# Fitting a nanobody to an ImmA/IrrE family metallo-endopeptidase

How do you grip a surface that mixes oily rings, exposed backbone and charges of both signs? That is the problem posed by this site on an ImmA/IrrE family metallo-endopeptidase from Alphaproteobacteria, where a binder must cover hydrophobic groups without stranding their polar neighbors.

The target: MLDTIPGRVRWDVAKAKADSLTCKFERPPIPVRAIAEGTGVDVVFADFGKHSNSVAGFCDFRGERLYVNRDDKPERQTFTIAHELGHWLLHKELFERSPDAYAVLPRHAVANNRSVLEKEANHFAAHLLVPSRLLRPVMRASTVSSLAEAFGVSYTMMSFRVANEER

The starting nanobody: DVQLVESGGGLVQPGGSLRLSCAASGDTFSIILTGWYRQAPGKQRELVATIFSGGSTYYADSVKGRFTISRDNAKNTVYLQMNSLRPEDTAVYYCNAIGLLSSGGLVEYWGQGTLVTVSS

Predicted complex (target, then binder):
């Protein structure tokens, strides 16, 4: 039968997909736009005008595009690209089976970030932008601030990644 | 809710021009982008051009330099000016919009389509 939204978050699937895309890169930062475009989707920096404070970006499966708010700071744009790429790679089958229901996946469509799809996209983005392979060798000799700068991510994101790698 | 109505399709010779119109009605403030797709017989629907609510534009490579998307806010109408038309531009052209709901979700709207035929 056709697939529906997964019953639980597929943490391992999201991480494995992210790792497969970054395995050839020897140093940060991860070229997320180039990776995204290499998967067959275009990254478009969009002018949302009066909606600029309400929309960070979204995945448009029908248009084969990831839209990113051009007014956001670079680190936020980087995360948005990685997050929407997660939807493109992990959730395209939902669009293929139910195009009218899943033509677009907005990053913040629901006020609650606990949705299975959003959690999968967030986990994918975190591991894509900060792969364990690149983080582990340097994390004990570096501050969170310097790591965040080197990887091109926010302090909050890097803080999460370092904490998760220590477990 | 938003309704989209296309017009301006027709038969034109190679090298000719047409202007398509997409009139929007209803909750038009909610629209964050409007675009044109086209679908030739036996092919998948493909994105042609997009205009964002902030006014910037984006084009498929196949139409850059020949097609121009624009908007008249007073009429709630988006236009696609198609110049230097080629037989491969023959398709049904669909207006499309993405709306932002008050709930924060996104919704997709479609027009009925307008046929463009480029033939001698």
């Amino acid at each position: 039968m056709l697939d529906t939204i997964p019953g639980r978050v597929r943490w391992d699937v999201a991480k494995a997909k992210a790792d497969s895309l970054t395995c050839k890169f020897e140093r940060p930062p991860i070229p997320v736009r180039a990776i995204a475009e290499g998967t067959g989707v275009d990254v478009v920096f969009a002018d949302f005008g009066k909606h600029s404070n309400s929309v960070a970006g979204f995945c448009d499966f029908r248009g084969e595009r990831l839209y990113v708010n051009r007014d956001d700071k670079p680190e936020r744009q980087t995360f948005t690209i990685a997050h929407e790429l997660g939807h493109w790679l992990l959730h395209k089958e939902l669009f293929e089976r139910s195009p009218d229901a899943y033509a677009v996946l907005p990053r913040h469509a629901v006020a609650n970030n606990r949705s299975v799809l959003e959690k999968e996209a967030n986990h994918f983005a975190a591991h894509l932008l900060v792969p364990s392979r690149l983080l582990r060798p340097v994390m004990r000799a570096s501050t969170v601030s310097s790591l965040a700068e080197a990887f091109g991510v926010s302090y909050t994101m890097m803080s999460f990644r370092v904490a998760n790698e220590e477990r | 809710d938003v309704q989209l109505v296309e017009s301006g399709g027709g038969l034109v010779q190679p090298g000719g021009s047409l202007r398509l119109s997409c009139a929007a009605s209803g909750d038009t403030f909610s629209i964050i982008l409007t675009g044109w797709y086209r679908q030739a017989p036996g092919k998948q629907r493909e994105l042609v051009a997009t205009i964002f609510s902030g006014g910037s534009t984006y084009y498929a490579d196949s139409v850059k330099g020949r097609f121009t998307i624009s908007r008249d806010n007073a009429k709630n109408t988006v236009y696609l000016q198609m110049n230097s038309l080629r037989p491969e531009d023959t398709a049904v052209y669909y207006c499309n919009a993405i709306g932002l709901l008050s709930s924060g979700g996104l919704v997709e709207y479609w027009g009925q389509g307008t046929l463009v035929t480029v033939s001698s």

Numbering runs sequentially along each chain, not by an antibody scheme. All structures here are computer models, and all binding effects are predicted from them rather than measured. Each design edits the best nanobody so far, which we call the parent.

1. S53->W. In the binder's CDR2, S53 hydrogen-bonds to the backbone of target F48. The edit likely disfavors complex formation, and strongly. No reliable pose emerges, so we can only infer that the indole is too bulky to sit against this target loop.

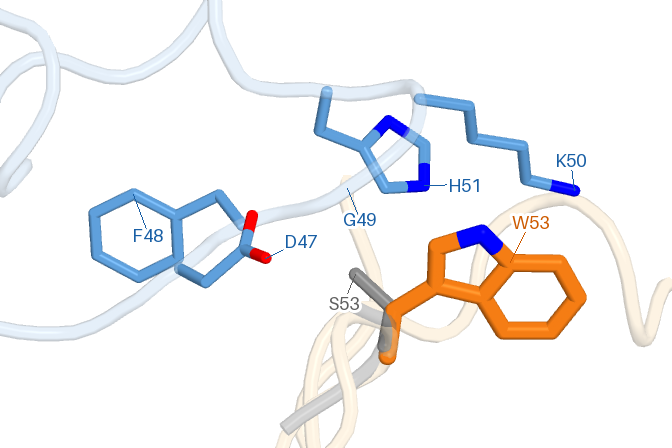
S53->W beside target residues D47 to H51, with the old side chain in gray, the new one in orange and the target's residues in blue. Throughout, dashed lines are the polar contacts of just the one model drawn; some don't hold up in repeat predictions, and the text doesn't count them.

2. T50->V + S53->I + L106->S. Binder T50 grazes target R65 and Y67, S53 bonds to the F48 backbone, and L106 in CDR3 rests on target F58. At first pass, the trio seems to hurt predicted binding badly. The model cannot place this binder with confidence. Crowding at 53 and lost hydrophobic cover at 106 are both plausible causes.

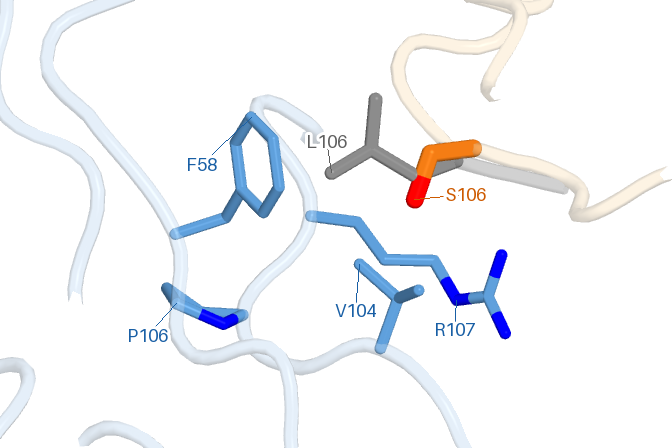
L106->S with target F58, V104, P106 and R107.

3. L106->Y. This time the leucine on target F58 changes alone. Set against the parent, the variant's computed binding is inferior. The tyrosine keeps F58 and reaches target V55, while binder F52 loses touch with target D47. Perhaps the larger, stiffer side chain shifts the fit.

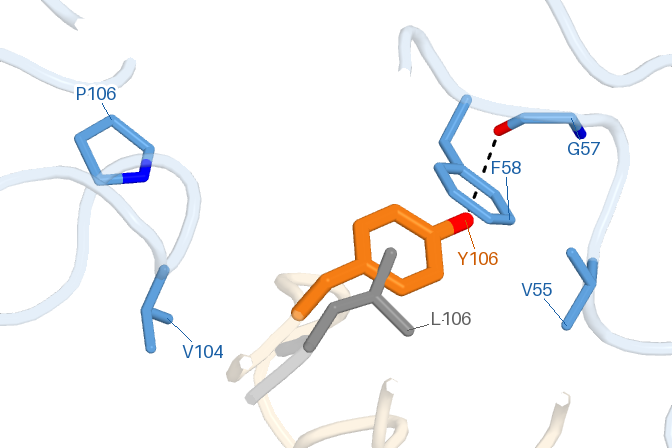
L106->Y among target V55, F58, V104 and P106.

4. F29->D + L33->G + V107->P. In CDR1, F29 lies against target K50 and H51, with a backbone hydrogen bond to H51, and L33 touches target F58. Binder V107 has no lasting contact. The edits leave the modelled binder about as sticky as before. D29 forms a salt bridge to K50 and keeps the backbone bond, while G33 and P107 make no stable contact. New hydrogen bonds appear elsewhere, but gains and losses may cancel, and the parent stays.

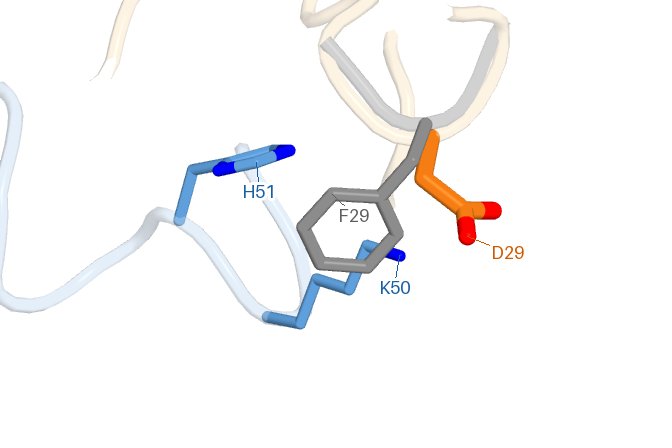
F29->D next to target K50 and H51.

5. I32->N + G54->K + E108->M. Binder I32 nestles against target F48, H51 and F58, and G54 pairs backbone to backbone with target D47. Binder E108 makes a salt bridge to target R62, close to the like-charged D60. This binder is predicted to underperform the parent by a wide margin. It has no dependable pose, and with three contacts disturbed at once, no single edit can be blamed.

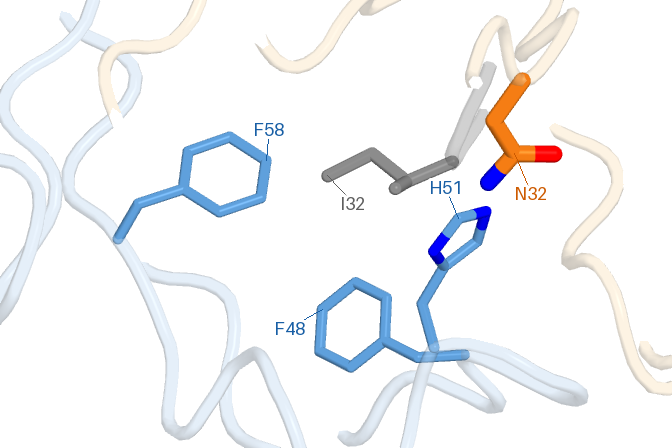
I32->N, laid onto the parent's pose, with target F48, H51 and F58.

6. S30->Q + F52->M + S53->K. Binder S30 brushes target H51, F52 covers target A46, D47 and Y67, and S53 bonds to the F48 backbone. The combination likely works heavily against complex formation. Again there is no trustworthy pose. Losing the flat ring at 52 may matter, but enlarging residue 53 is the common thread with designs 1 and 2.

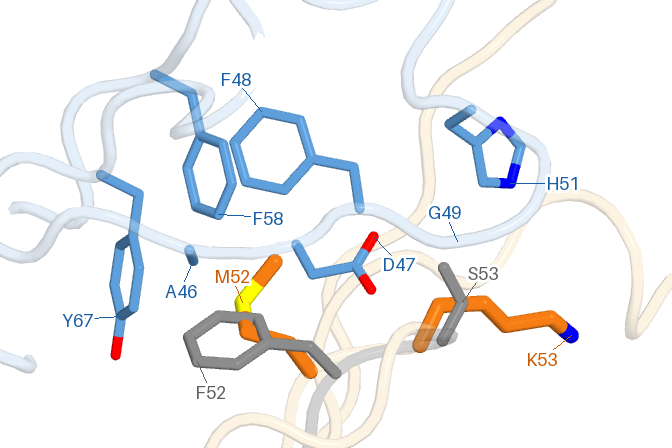
F52->M + S53->K near target A46, D47, F48, H51 and Y67.

7. I32->V + Y58->D. Binder I32 touches target F48, H51 and F58, while Y58 in CDR2 leans on target V44 and R65. On a quick look, the pair seems to help predicted binding, and this becomes the parent. V32 holds on to H51, and D58 forms a salt bridge with R65. Giving the arginine a countercharge is an appealing explanation, though the smaller residue at 32 could contribute too.

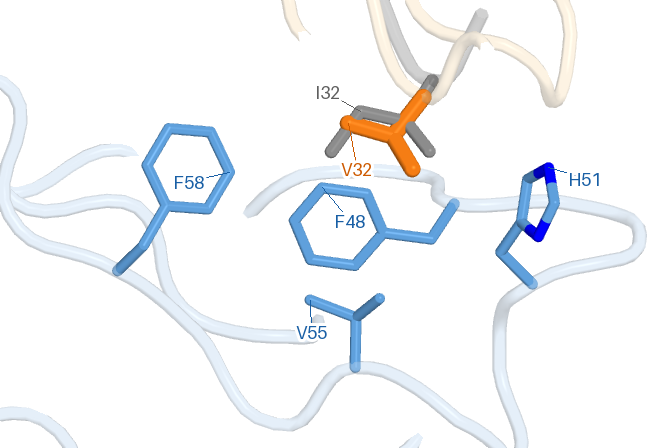
I32->V with target F48, H51, V55 and F58.

8. G54->R. The binder's glycine makes the backbone hydrogen bond to target D47. Compared with the parent, modelled binding is far inferior, and no convincing pose is found. Both substitutions here, lysine and now arginine, are long and positive. The turn may need glycine's small size and flexibility, or the charge may be unwelcome near target K50.

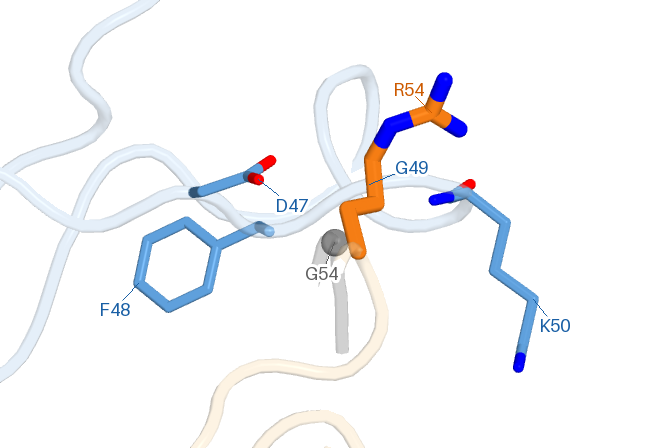
G54->R, laid onto the parent's pose, beside target D47, F48, G49 and K50.

9. L33->W + D58->S. Binder L33 now contacts target F58 and Y67, and D58 holds the salt bridge to target R65. The edits make the binder much less sticky in the prediction. W33 keeps both aromatic partners and adds a hydrogen bond to Y67, while S58 offers R65 only a neutral hydrogen bond. Binder Y37 also trades its bond to target G63 for one to D60, and binder R45 ends up near the like-charged target R62. The lost ion pair, the added bulk or both could be responsible.

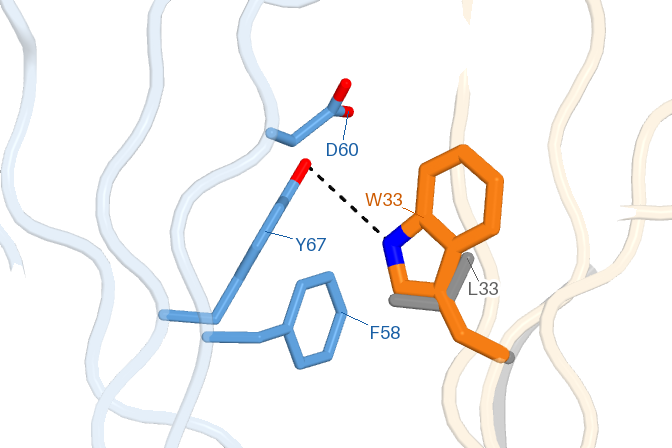
L33->W with target F58, D60 and Y67.

10. F29->D. The phenylalanine against target K50 and H51 now changes on its own. This binder is expected to outperform the parent, and it takes over. D29 pairs with K50 and retains the backbone bond to H51, while binder S56 gains a hydrogen bond to the backbone of target D47. The charge pairing probably helps. In design 4, the companion edits or the different parent may have hidden the benefit.

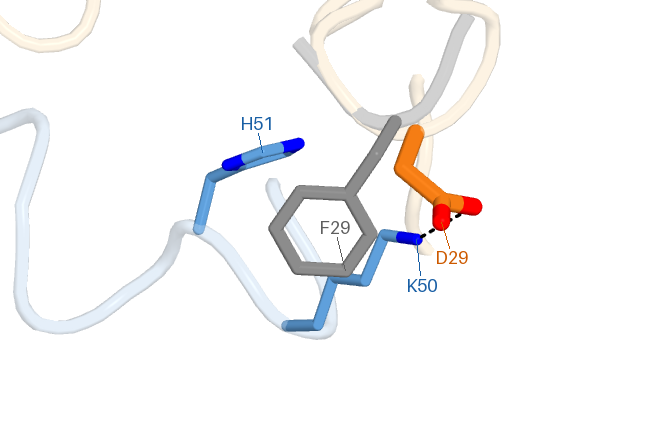
F29->D alongside target K50 and H51.

11. S53->L. The serine bonded to the backbone of target F48 gives way to a hydrophobic residue. The edit likely carries a steep cost for complex formation. L53 does touch target F48, G49 and H51, but the serine's hydrogen bond is gone, as are those from binder I31 to H51 and from S56 to D47. The leucine appears to wedge the loops apart.

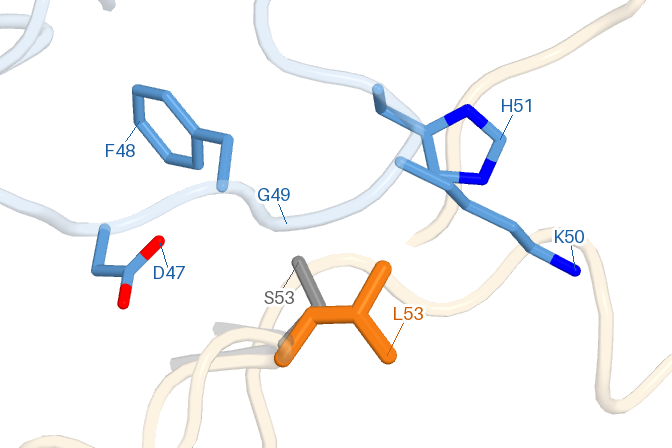
S53->L against target D47, F48, G49, K50 and H51.

12. D29->L + F52->W. Binder D29 engages target K50 and H51, and F52 sits on target V44, A46 and Y67. The first read is that predicted binding suffers greatly. L29 has no persistent contact, W52 moves to target F58, and framework Y37 loses target G63. Such scattered changes suggest the whole binder has shifted, possibly because tryptophan outgrows the phenylalanine's seat, though neither edit is tested alone.

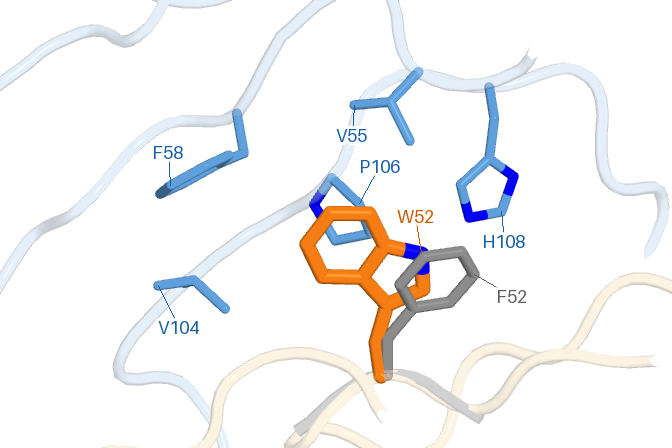
F52->W, with the parent laid onto the new pose, near target V55, F58, V104, P106 and H108.

13. S53->N + S56->V + S103->T. Binder S53 and S56 bond to the backbones of target F48 and D47 respectively, and S103 skims target H108. Next to the parent, the variant's computed binding is much weaker. N53 bonds to the target K50 backbone instead, V56 rests on D47 without a hydrogen bond, and T103 settles on H108. As in design 11, binder I31 loses its bond to H51, hinting that even asparagine is too big at 53.

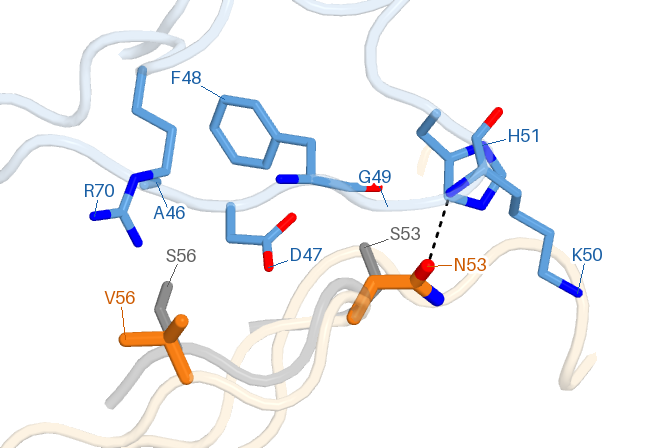
S53->N + S56->V along target A46 to H51, with R70.

14. L33->N + S53->A + G105->A. Binder L33 touches target F58 and Y67, S53 bonds to the F48 backbone, and G105 in CDR3 only grazes target H108. These edits render the modelled binder stickier, making it the new parent. N33 and A53 touch the target only lightly, A105 lies against H108, and binder F52 gains target F48 while giving up V44. Credit cannot be divided, but the serine's hydrogen bond is evidently dispensable here. Small size seems to be what counts at 53.

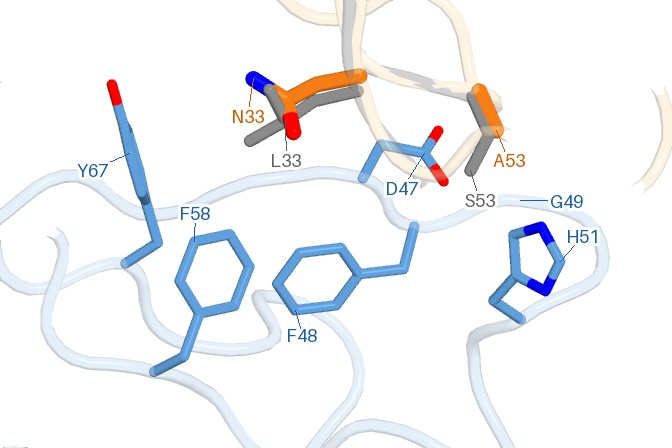
S53->A + L33->N with target D47, F48, G49, H51, F58 and Y67.

15. I98->L. This CDR3 isoleucine is just within reach of target V104. The edited binder is predicted to perform like the parent, which stays. L98 contacts both F58 and V104 on the target, but binder Y37 loses target G63, so the trade may be even.

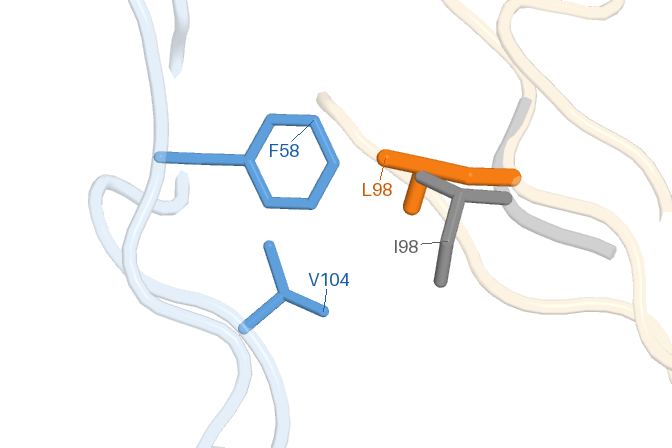
I98->L between target F58 and V104.

16. D29->F. The aspartate paired with target K50 and backbone-bonded to H51 reverts to its starting identity. The edit likely leaves complex formation about unchanged, and D29 is kept. F29 lies against K50 and makes backbone hydrogen bonds to both K50 and H51. These may compensate for the salt bridge, so aspartate's advantage in design 10 seems to depend on context.

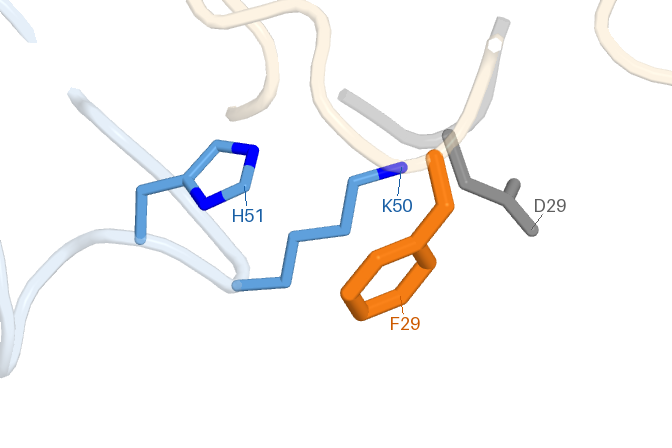
D29->F by target K50 and H51.

17. G104->N. This CDR3 glycine shares a backbone hydrogen bond with target A109. At a glance, the edit seems neutral for predicted binding and is not carried forward. N104 only brushes target H108, and the contacts do not explain why so little changes.

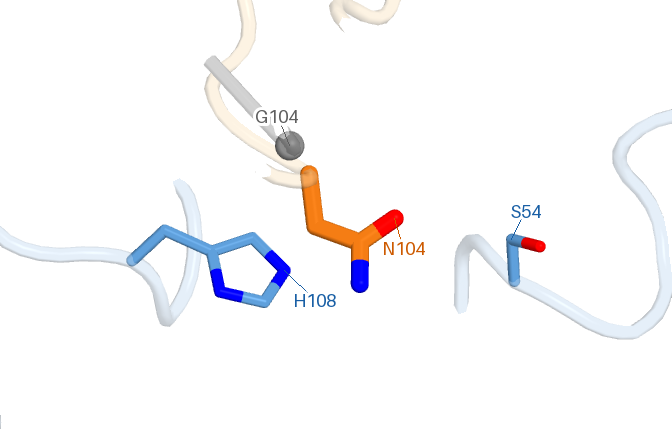
G104->N near target S54 and H108.

The best overall is design 14, predicted to bind far better than the start, with a confidently modelled interface. It carries F29->D + I32->V + L33->N + S53->A + Y58->D + G105->A.

Its sequence: DVQLVESGGGLVQPGGSLRLSCAASGDTDSIVNTGWYRQAPGKQRELVATIFAGGSTDYADSVKGRFTISRDNAKNTVYLQMNSLRPEDTAVYYCNAIGLLSSGALVEYWGQGTLVTVSS

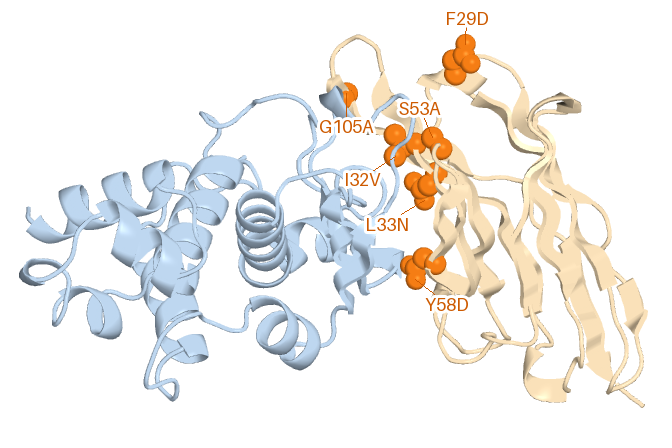
The final complex, with the target in pale blue, the binder in pale orange and the side chains that differ from the start as orange spheres.

What does this target want? The predictions favor a close-fitting CDR2 against the target loop from D47 to H51. That means phenylalanine at binder position 52 over A46, F48 and Y67, alanine or serine at 53, and glycine at 54, with S56 bonding to the D47 backbone.

Around that core, the favored binder places acids opposite the target's bases: D58 at R65, E108 at R62 and D29 at K50, although phenylalanine does as well at 29 in the final background. Modest hydrophobic residues cover the rest, with binder V32 on F48 and H51, L106 on F58, and A105 on H108. Backbone bonds tie CDR3 to target R107 and A109, while framework Y37, L47 and W110, never edited, lie on target R62, G63 and R65.

Above all, the predictions advise against extra bulk. Every design with a residue larger than serine at 53, a long basic residue at 54, or tryptophan at 33 or 52 is computed to bind far worse, though often alongside other edits. Tyrosine at 106 costs less, but it too is disfavored.